The target is a ferrous iron transporter FeoA-like domain-containing protein from Enterococcaceae.

Target sequence: MEKLAEVAPNQTFVVKKVAAPTEVQKHLQNLGLLPGSQVVLLKSKGLDGIVLVQNARLALDQSLLAAILVEPAAEKGEILSLDQLTVGDKGKVIKIFGEGAVKRRLMDMGLTKNVLLTVRKLAPLGDPIEINLRGYELSLRKSEAEYILVTLIKEG

Starting binder: DEEKVYRATVHGPDKSFNNYKFIGGYLVYEIDNDHYLIIAKAINKDDEEVIVVMYIKKKDVTVELQ

Co-folded model of the target and the binder:
């Protein structure tokens, strides 16, 4: 078991234990952090770590990151934000985080649940990201792509 | 047992969230004599909406019931 604070970012882990008081465990469980849950630690944004769980983007303090014990997911597809994909990668949209106009615009562009996409081009700094979506080419800012959660599709 | 809306002012040394813009009220739960669990919605420095969760010592925060 590893502390969530110490795991490699952008990989899927499974929560095994939450070493925290019972009431804290209940609140984390309500946010989707419980034994058996899949989590991804994103570190694409400088020093801040964002924890992706089923329904939320969480910013946890260090004491909580150290209290959540995980193991690598054995057979699950990688769960990443779209900005983490590279040219040629295919993903299936899981959901868009956020509220308001940004989320609505992304959904209007066709980025809805279960839609398949392929990354076509990446600028050297990772912004913009050009994707193919149902035969259309769309350019996204990295900041927009970070809201889009996908399952990486591997051929095999 | 009822969820009450608070404001919280963090005095402590954790700078991780200093440049976040908190939106709405804070959910504050008393965990023990020395700790709160604080849950609040915020916009981080990259304009992403996140749920901030802090397990914080009472001495490091001032909370006020709304």
């Amino acid at each position: 078991m590893e502390k969530l604070a110490e795991v490699a970012p952008n990989q899927t882990f499974v929560v095994k234990k939450v070493a925290a008081p019972t009431e804290v465990q209940k609140h984390l469980q309500n946010l989707g952090l419980l034994p058996g849950s899949q989590v991804v630690l994103l570190k694409s944004k400088g020093l801040d770590g964002i924890v992706l769980v089923q329904n939320a983007r969480l910013a946890l303090d260090q004491s909580l990151l150290a209290a959540i014990l995980v193991e690598p997911a054995a057979e699950k597809g990688e769960i990443l934000s779209l900005d983490q994909l590279t040219v040629g990668d295919k993903g299936k949209v899981i959901k868009i985080f956020g509220e308001g106009a940004v989320k609505r615009r992304l959904m209007d562009m066709g980025l809805t649940k279960n839609v398949l996409l392929t990354v076509r081009k990446l600028a050297p700094l990772g912004d913009p990201i050009e994707i193919n979506l149902r035969g259309y080419e769309l350019s996204l800012r990295k900041s927009e792509a970070e809201y889009i959660l996908v399952t990486l599709i591997k051929e095999g | 047992d009822e969820e009450k809306v608070y404001r919280a002012t963090v005095h402590g040394p954790d700078k991780s969230f200093n440049n976040y813009k908190f939106i709405g009220g804070y959910l504050v739960y008393e965990i023990d004599n020395d700790h709160y669990l604080i849950i609040a919605k915020a916009i981080n420095k990259d304009d992403e909406e996140v749920i901030v969760v802090m397990y914080i010592k009472k001495k490091d925060v001032t909370v006020e019931l709304q």

All structures and effects on binding described here come from computation, and none has been measured.

What does Leu37His/Tyr55Trp do to the starting binder? The variant ranks far lower. In strand 3, Leu37 rests against the target's helical Val24 and His27, whereas histidine keeps only Val24. In strand 4, tryptophan loses Tyr55's packing on the target's Pro21 and Val24, and the binder's Ile31 also leaves that patch. A largely nonpolar surface seems less well covered, though either replacement could be responsible.

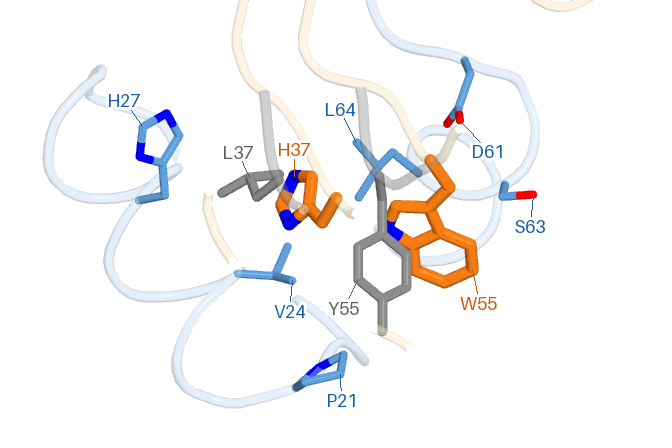
Leu37His/Tyr55Trp near the target's Pro21, Val24, His27 and Leu64, with old side chains gray, new ones orange and target residues blue. Here and below, any dashes link polar atoms that lie close in one sampled model; the text follows the consensus of the predictions, so the two can differ.

How does Lys41Glu/Met54Pro fare? Predicted binding is reduced. Position 41 makes no lasting contact, and position 54 only grazes the target. However, neighboring Val53 loses its backbone hydrogen bond to the target's Asp61. Proline suits β-strands poorly and may distort strand 4 where it pairs with the target.

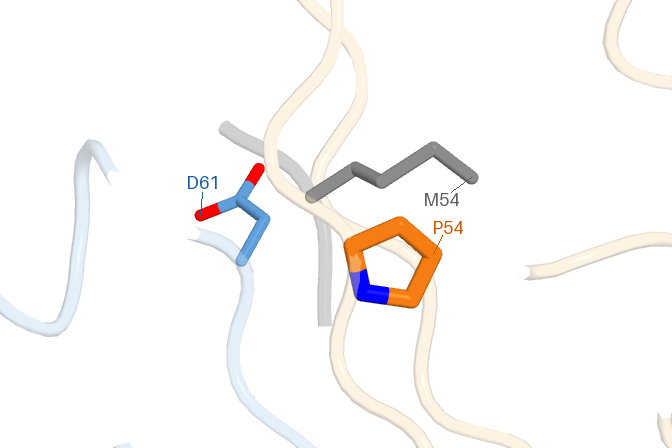
Met54Pro beside the target's Asp61.

What comes of Asp1Gln/Val10Leu? It ranks higher and becomes the best design so far. Neither position, in the terminal loop or strand 1, touches the target steadily before or after. The binder's Tyr20 gains packing on the target's Ala59, but the contacts offer no direct explanation.

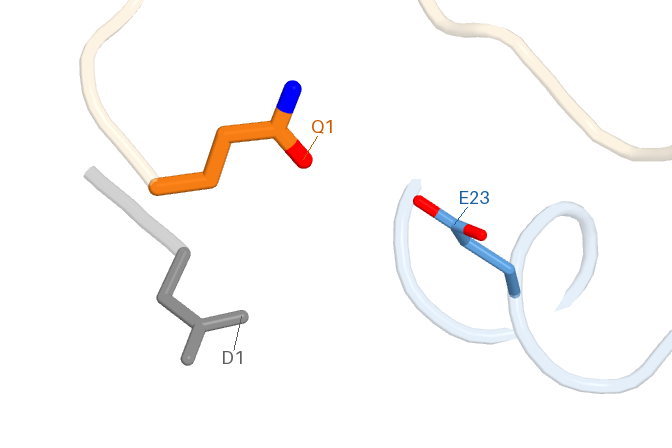
Asp1Gln, shown with the target's Glu23.

With those replacements kept, what is the effect of Phe17Tyr/Tyr29Ala? It is computed to be strongly unfavorable, and the binder can no longer be placed reliably. Phe17, in the binder's helix, had packed on the target's Ala59 and Asp61, and Tyr29, in strand 2, on its His27. Either the added hydroxyl or the missing ring could be the cause.

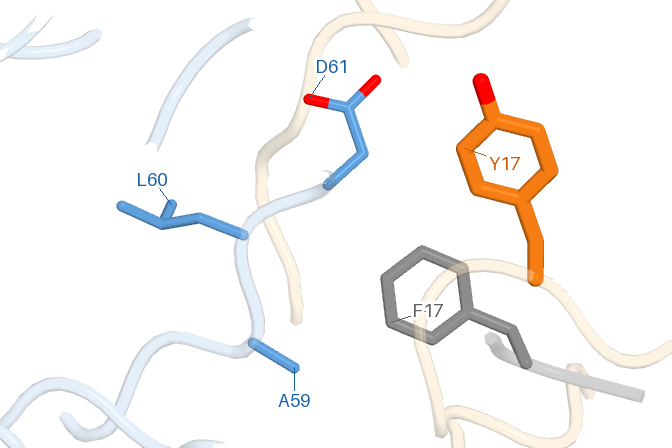
Phe17Tyr, laid onto the earlier pose, with the target's Ala59, Leu60 and Asp61.

Where does Asp14Leu/Val53Glu rank? Far lower, with no dependable binding position. Loop residue Asp14 had sat near the target's like-charged Asp61. Val53 had formed backbone hydrogen bonds with the target's Ala59 and Asp61 while packing on Leu60 and Leu64. Burying a carboxylate among leucines is probably costly enough to outweigh any relief of repulsion at position 14.

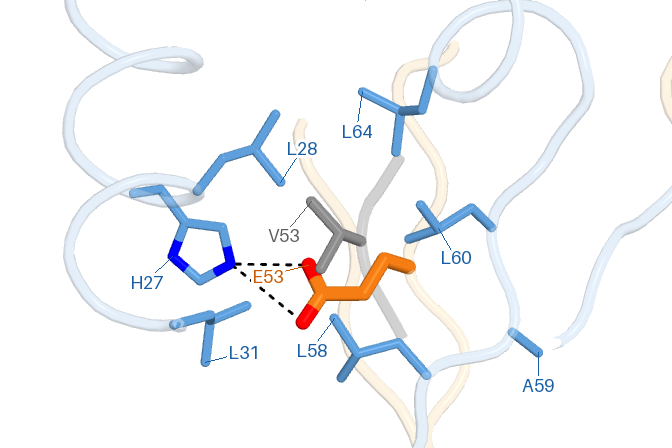
Val53Glu among the target's Leu28, Leu31, Leu58, Leu60 and Leu64.

How does Glu49Leu/Met54Gly compare? It is a poorer predicted binder. Position 49 merely brushes the target's Arg57 and Tyr147 with either side chain, while glycine gives up Met54's packing on the target's Asp61. Glycine's flexibility may also loosen strand 4, although its effect is not isolated.

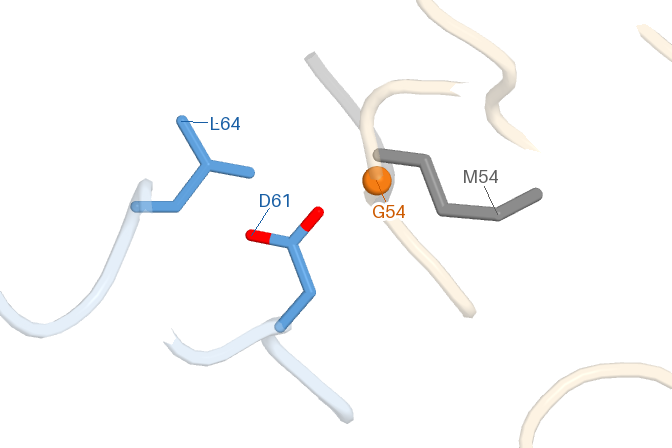
Met54Gly near the target's Asp61 and Leu64.

What happens with Leu37Gln/Tyr55Met? Predicted binding is greatly reduced. Glutamine keeps Leu37's contacts and adds a hydrogen bond to the target's His27. Methionine still reaches the target's Val24 and Leu64, but loses Pro21 and the backbone hydrogen bond to Ser63. The new polar contact apparently cannot make up for giving up the leucine, the ring, or both.

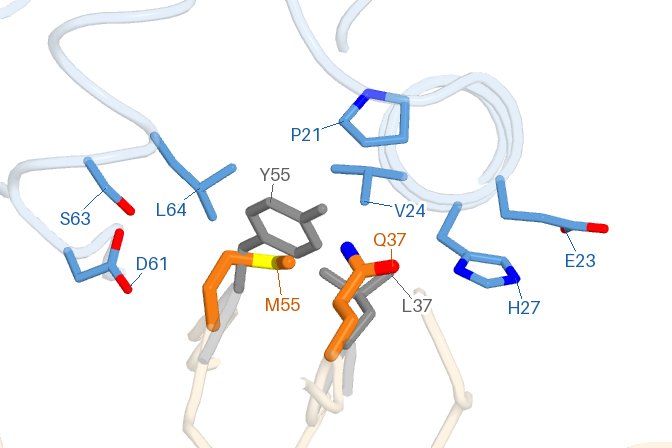
Leu37Gln/Tyr55Met with the target's Pro21, Val24, His27, Ser63 and Leu64.

What does the model make of Tyr20Lys/Leu37Glu? The variant ranks far lower, and its placement is uncertain. Loop residue Tyr20 had hydrogen-bonded to the target's Asp48 and packed on Ala59. Lysine could in principle pair with that aspartate, but lacks the ring, while glutamate brings a charge where leucine had covered the target's Val24. Either might disrupt the fit.

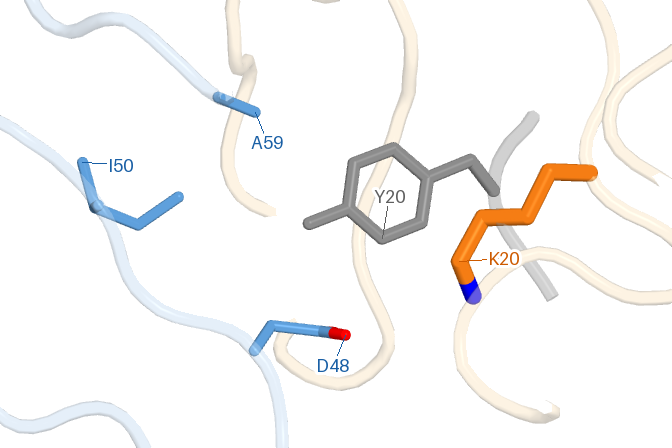
Tyr20Lys, laid onto the earlier pose, near the target's Asp48, Ile50 and Ala59.

What is the result of Leu37Gly/Glu49Ser? A much poorer predicted binder. Glycine has no side chain to meet the target's Val24 and His27, and both contacts vanish. Position 49 is marginal before and after, so losing leucine is the likelier cause, through lost packing or a less stable strand.

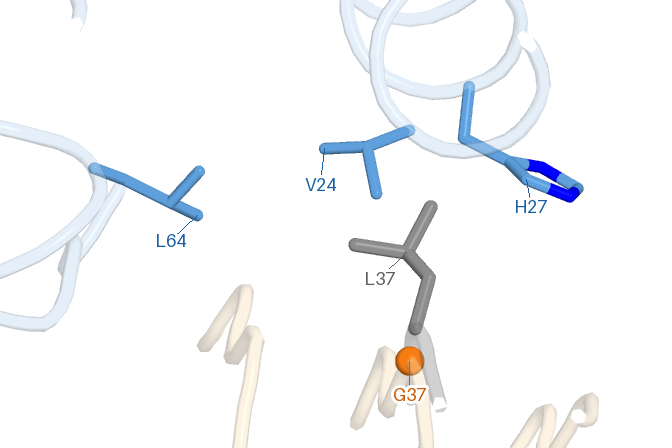
Leu37Gly with the target's Val24, His27 and Leu64.

How does Tyr20Glu/Glu48Asp affect the design? It is computed to be unfavorable. Glutamate at position 20 loses tyrosine's contacts with the target's Asp48 and Ala59, and may be repelled by that aspartate. At the binder's position 48, in strand 4, the salt bridge moves from the target's Arg57 to Lys113, which apparently does not compensate.

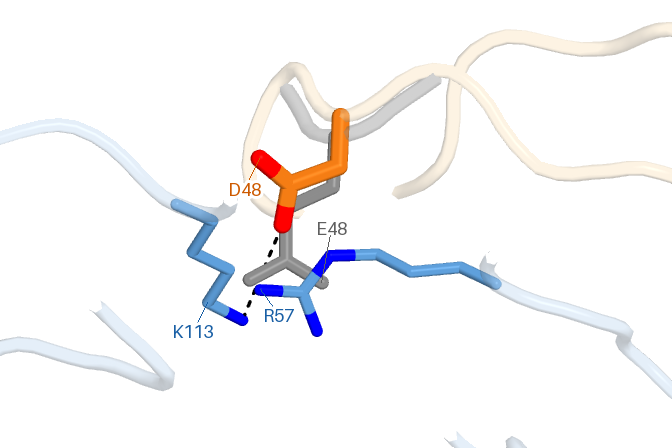
Glu48Asp with the target's Arg57 and Lys113, the old binder laid onto the new pose.

What follows from Gln1Glu/Tyr29Thr? The variant ranks lower. Position 1 still has no stable contact. Threonine hydrogen-bonds to the target's His27 in place of tyrosine's packing, suggesting that a broad ring serves this histidine better than a small polar group.

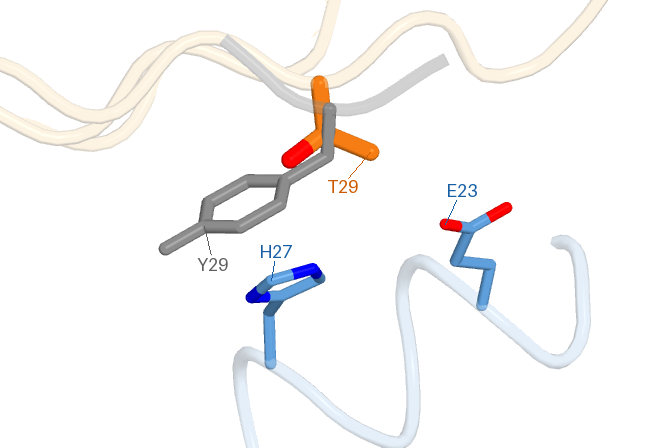
Tyr29Thr near the target's Glu23 and His27.

How does Asn44Gln/Glu48Ile turn out? Predicted binding is essentially unchanged, and the pair is not kept. Asn44, in strand 3, had only skimmed the target's Ile50, whereas glutamine packs on its Leu47. Isoleucine trades Glu48's salt bridge to the target's Arg57 for packing on Leu47, Arg57 and Tyr147, and also removes a charge near Glu146. The binder's Tyr20 loses its hydrogen bond, so gains and losses may cancel.

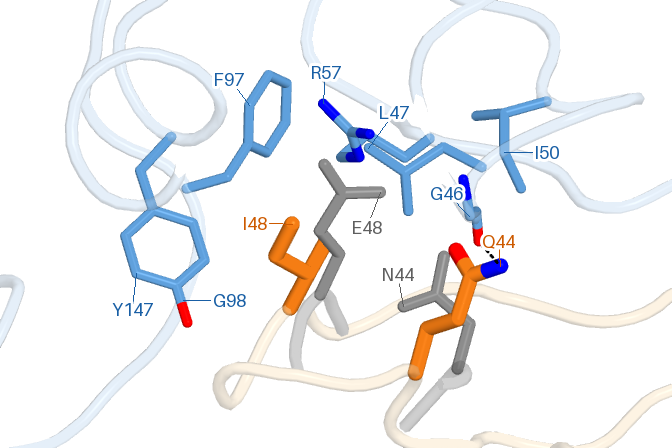
Asn44Gln/Glu48Ile with the target's Leu47, Ile50, Arg57 and Tyr147, the old binder laid onto the new pose.

What does Tyr29Trp/Ile38Met bring? Predicted binding is improved, making this the best design so far. Tryptophan packs on the target's His27 as tyrosine did, and its larger ring may cover the histidine more fully. That would fit the poorer variants carrying alanine or threonine here. Position 38, in strand 3, has no steady target contact, but methionine could contribute indirectly.

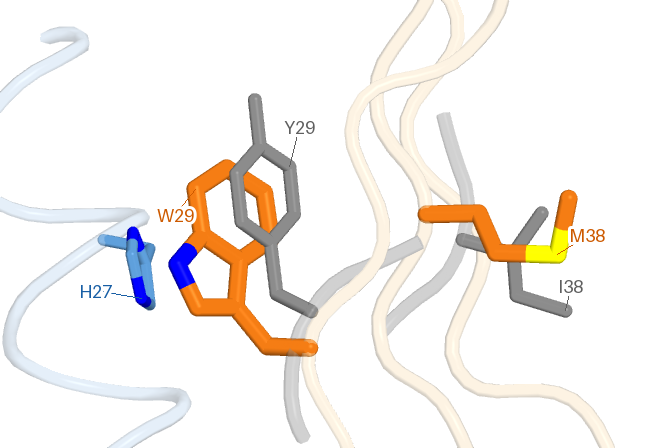
Tyr29Trp/Ile38Met with the target's His27.

On this background, how does Ile51Trp/Ile56Asn do? It ranks about the same and is not carried forward. Tryptophan loses Ile51's packing on the target's Leu58 but preserves the backbone hydrogen bonds to Arg57 and Ala59. Position 56 only grazes the target's Asp61 either way. At position 51, strand pairing seems to matter more than the exact hydrophobic side chain.

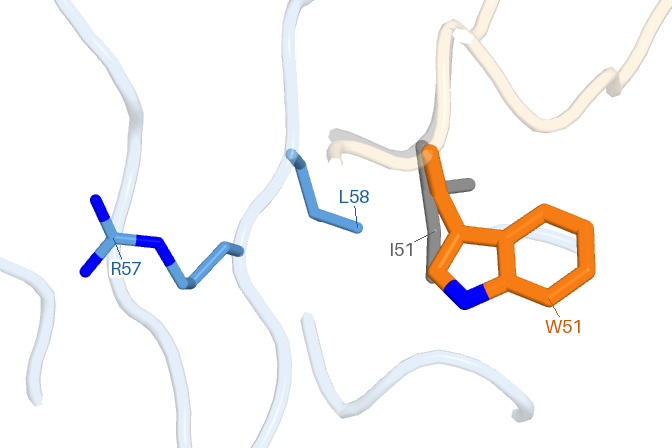
Ile51Trp by the target's Arg57 and Leu58, the old binder laid onto the new pose.

What is the verdict on Glu48Gln/Met54Leu? It is a better predicted binder, and both replacements are kept. Glu48, whose salt bridge is to the target's Lys95 in the preceding design, becomes a glutamine that hardly touches Arg57. Leucine packs on the target's Asp61 as methionine did, and the binder's Asp14 and Ile39 gain packing on the target's Asp61 and His27, respectively. The credit cannot be divided, but the salt bridge appears dispensable.

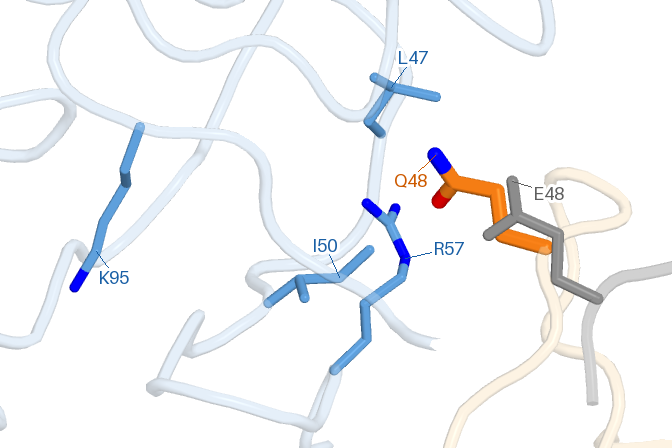
Glu48Gln near the target's Leu47, Ile50, Arg57 and Lys95.

Where does Asp14Lys/Val52Ile stand? It ranks lower. Lysine turns a like-charge encounter with the target's Asp61 into a salt bridge and hydrogen-bonds to Ser63, but loses Asp14's packing and hydrogen bond at the target's Gln62. Position 52 remains in faint contact with the target's Ala59, while the binder's Phe17, Ile39 and Val50 each lose packing. Those losses may outweigh the better charge match.

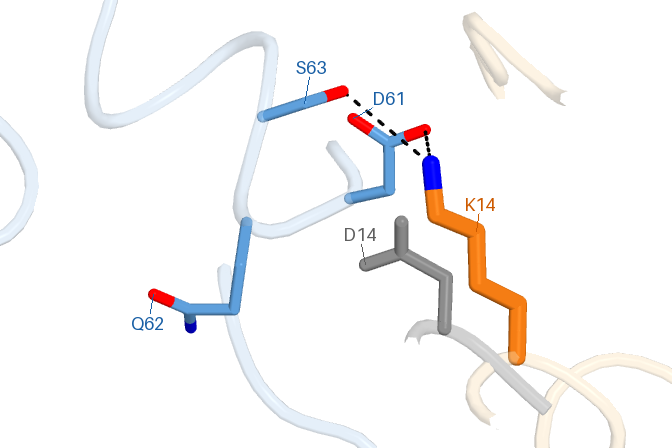
Asp14Lys with the target's Asp61, Gln62 and Ser63.

How does Leu37Ala/Val50Ala perform? It is computed to be highly unfavorable, with no trustworthy placement. Leu37 had covered the target's Val24 and His27, and Val50, in strand 4, its Ala59. Shortening both probably removes too much nonpolar surface, although their shares are unknown.

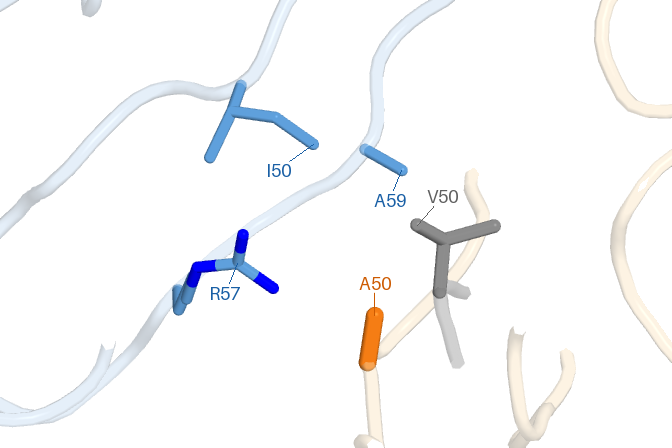
Val50Ala near the target's Ile50, Arg57 and Ala59.

What does Ile51Trp/Tyr55Asn produce? Predicted binding is sharply reduced. Tryptophan retains the strand pairing and here packs on the target's Leu31 and Leu58. Asparagine loses Tyr55's contacts with the target's Pro21, Val24 and Ser63. Since Ile51Trp was tolerated earlier in a similar design, Tyr55Asn is the more probable cause.

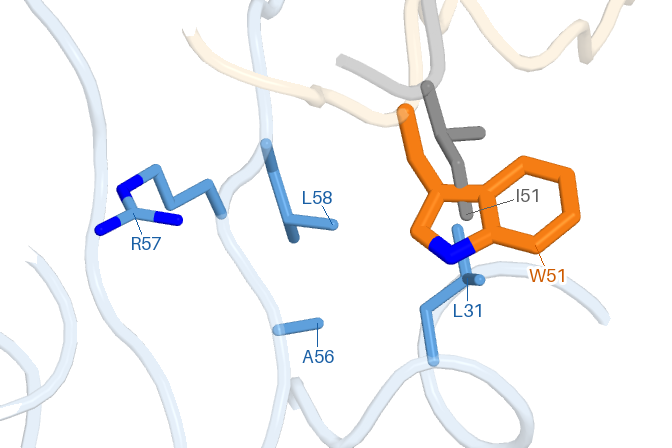
Ile51Trp with the target's Leu31, Ala56, Arg57 and Leu58.

What is the outcome of Phe17Val/Ile31Tyr? The variant ranks far lower. Valine loses Phe17's packing across the target's Ala59, Leu60 and Asp61. In strand 2, Ile31 had met the target's Pro21, Glu23 and Val24, but tyrosine keeps only Pro21. The binder shifts on the target, perhaps because one side chain is too short and the other too bulky.

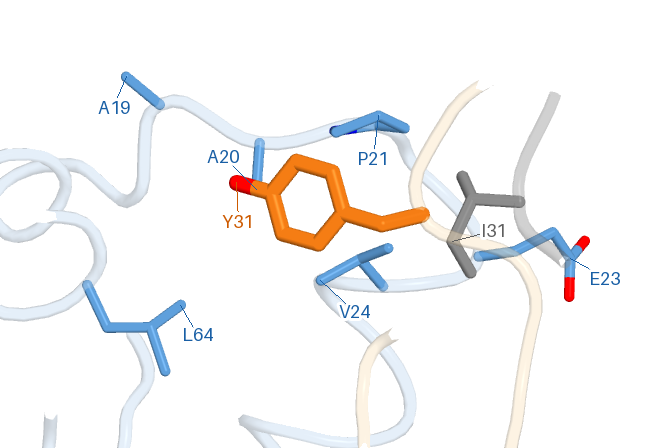
Ile31Tyr by the target's Pro21, Glu23 and Val24.

The best design overall carries Asp1Gln/Val10Leu/Tyr29Trp/Ile38Met/Glu48Gln/Met54Leu. It ranks far higher than the starting binder, and its interface is predicted with confidence.

Final binder: QEEKVYRATLHGPDKSFNNYKFIGGYLVWEIDNDHYLMIAKAINKDDQEVIVVLYIKKKDVTVELQ

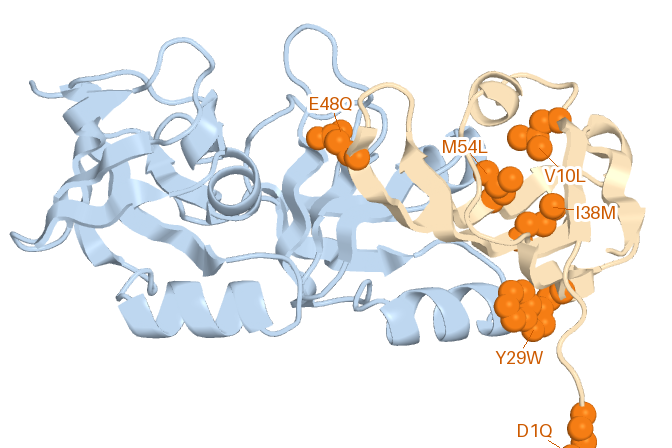
The final complex, with the target pale blue, the binder pale orange and side chains that differ from the start as orange spheres.

The predictions favor a binder whose strand 4 pairs with the target's backbone at Arg57, Ala59 and Asp61 through positions 51 and 53. Position 51 appears to accept isoleucine or tryptophan, with valine at 50 and 53 and leucine at 54 supplying nonpolar packing. The target's Pro21, Val24, His27 and Leu64 are best covered by the binder's Trp29, Ile31, Leu37 and Tyr55. Alongside the paired strands, the binder's Phe17 lies over the target's Ala59 to Asp61, and Tyr20 reaches its Asp48.

Because replacements came in pairs, these preferences are inferences. The predictions argue against polar or small residues at 37, losing the ring at 17, 20 or 29, exchanging Tyr55, a charge at 53, and proline or glycine at 54. They also favor preserving close packing over adding a hydrogen bond or salt bridge at its expense.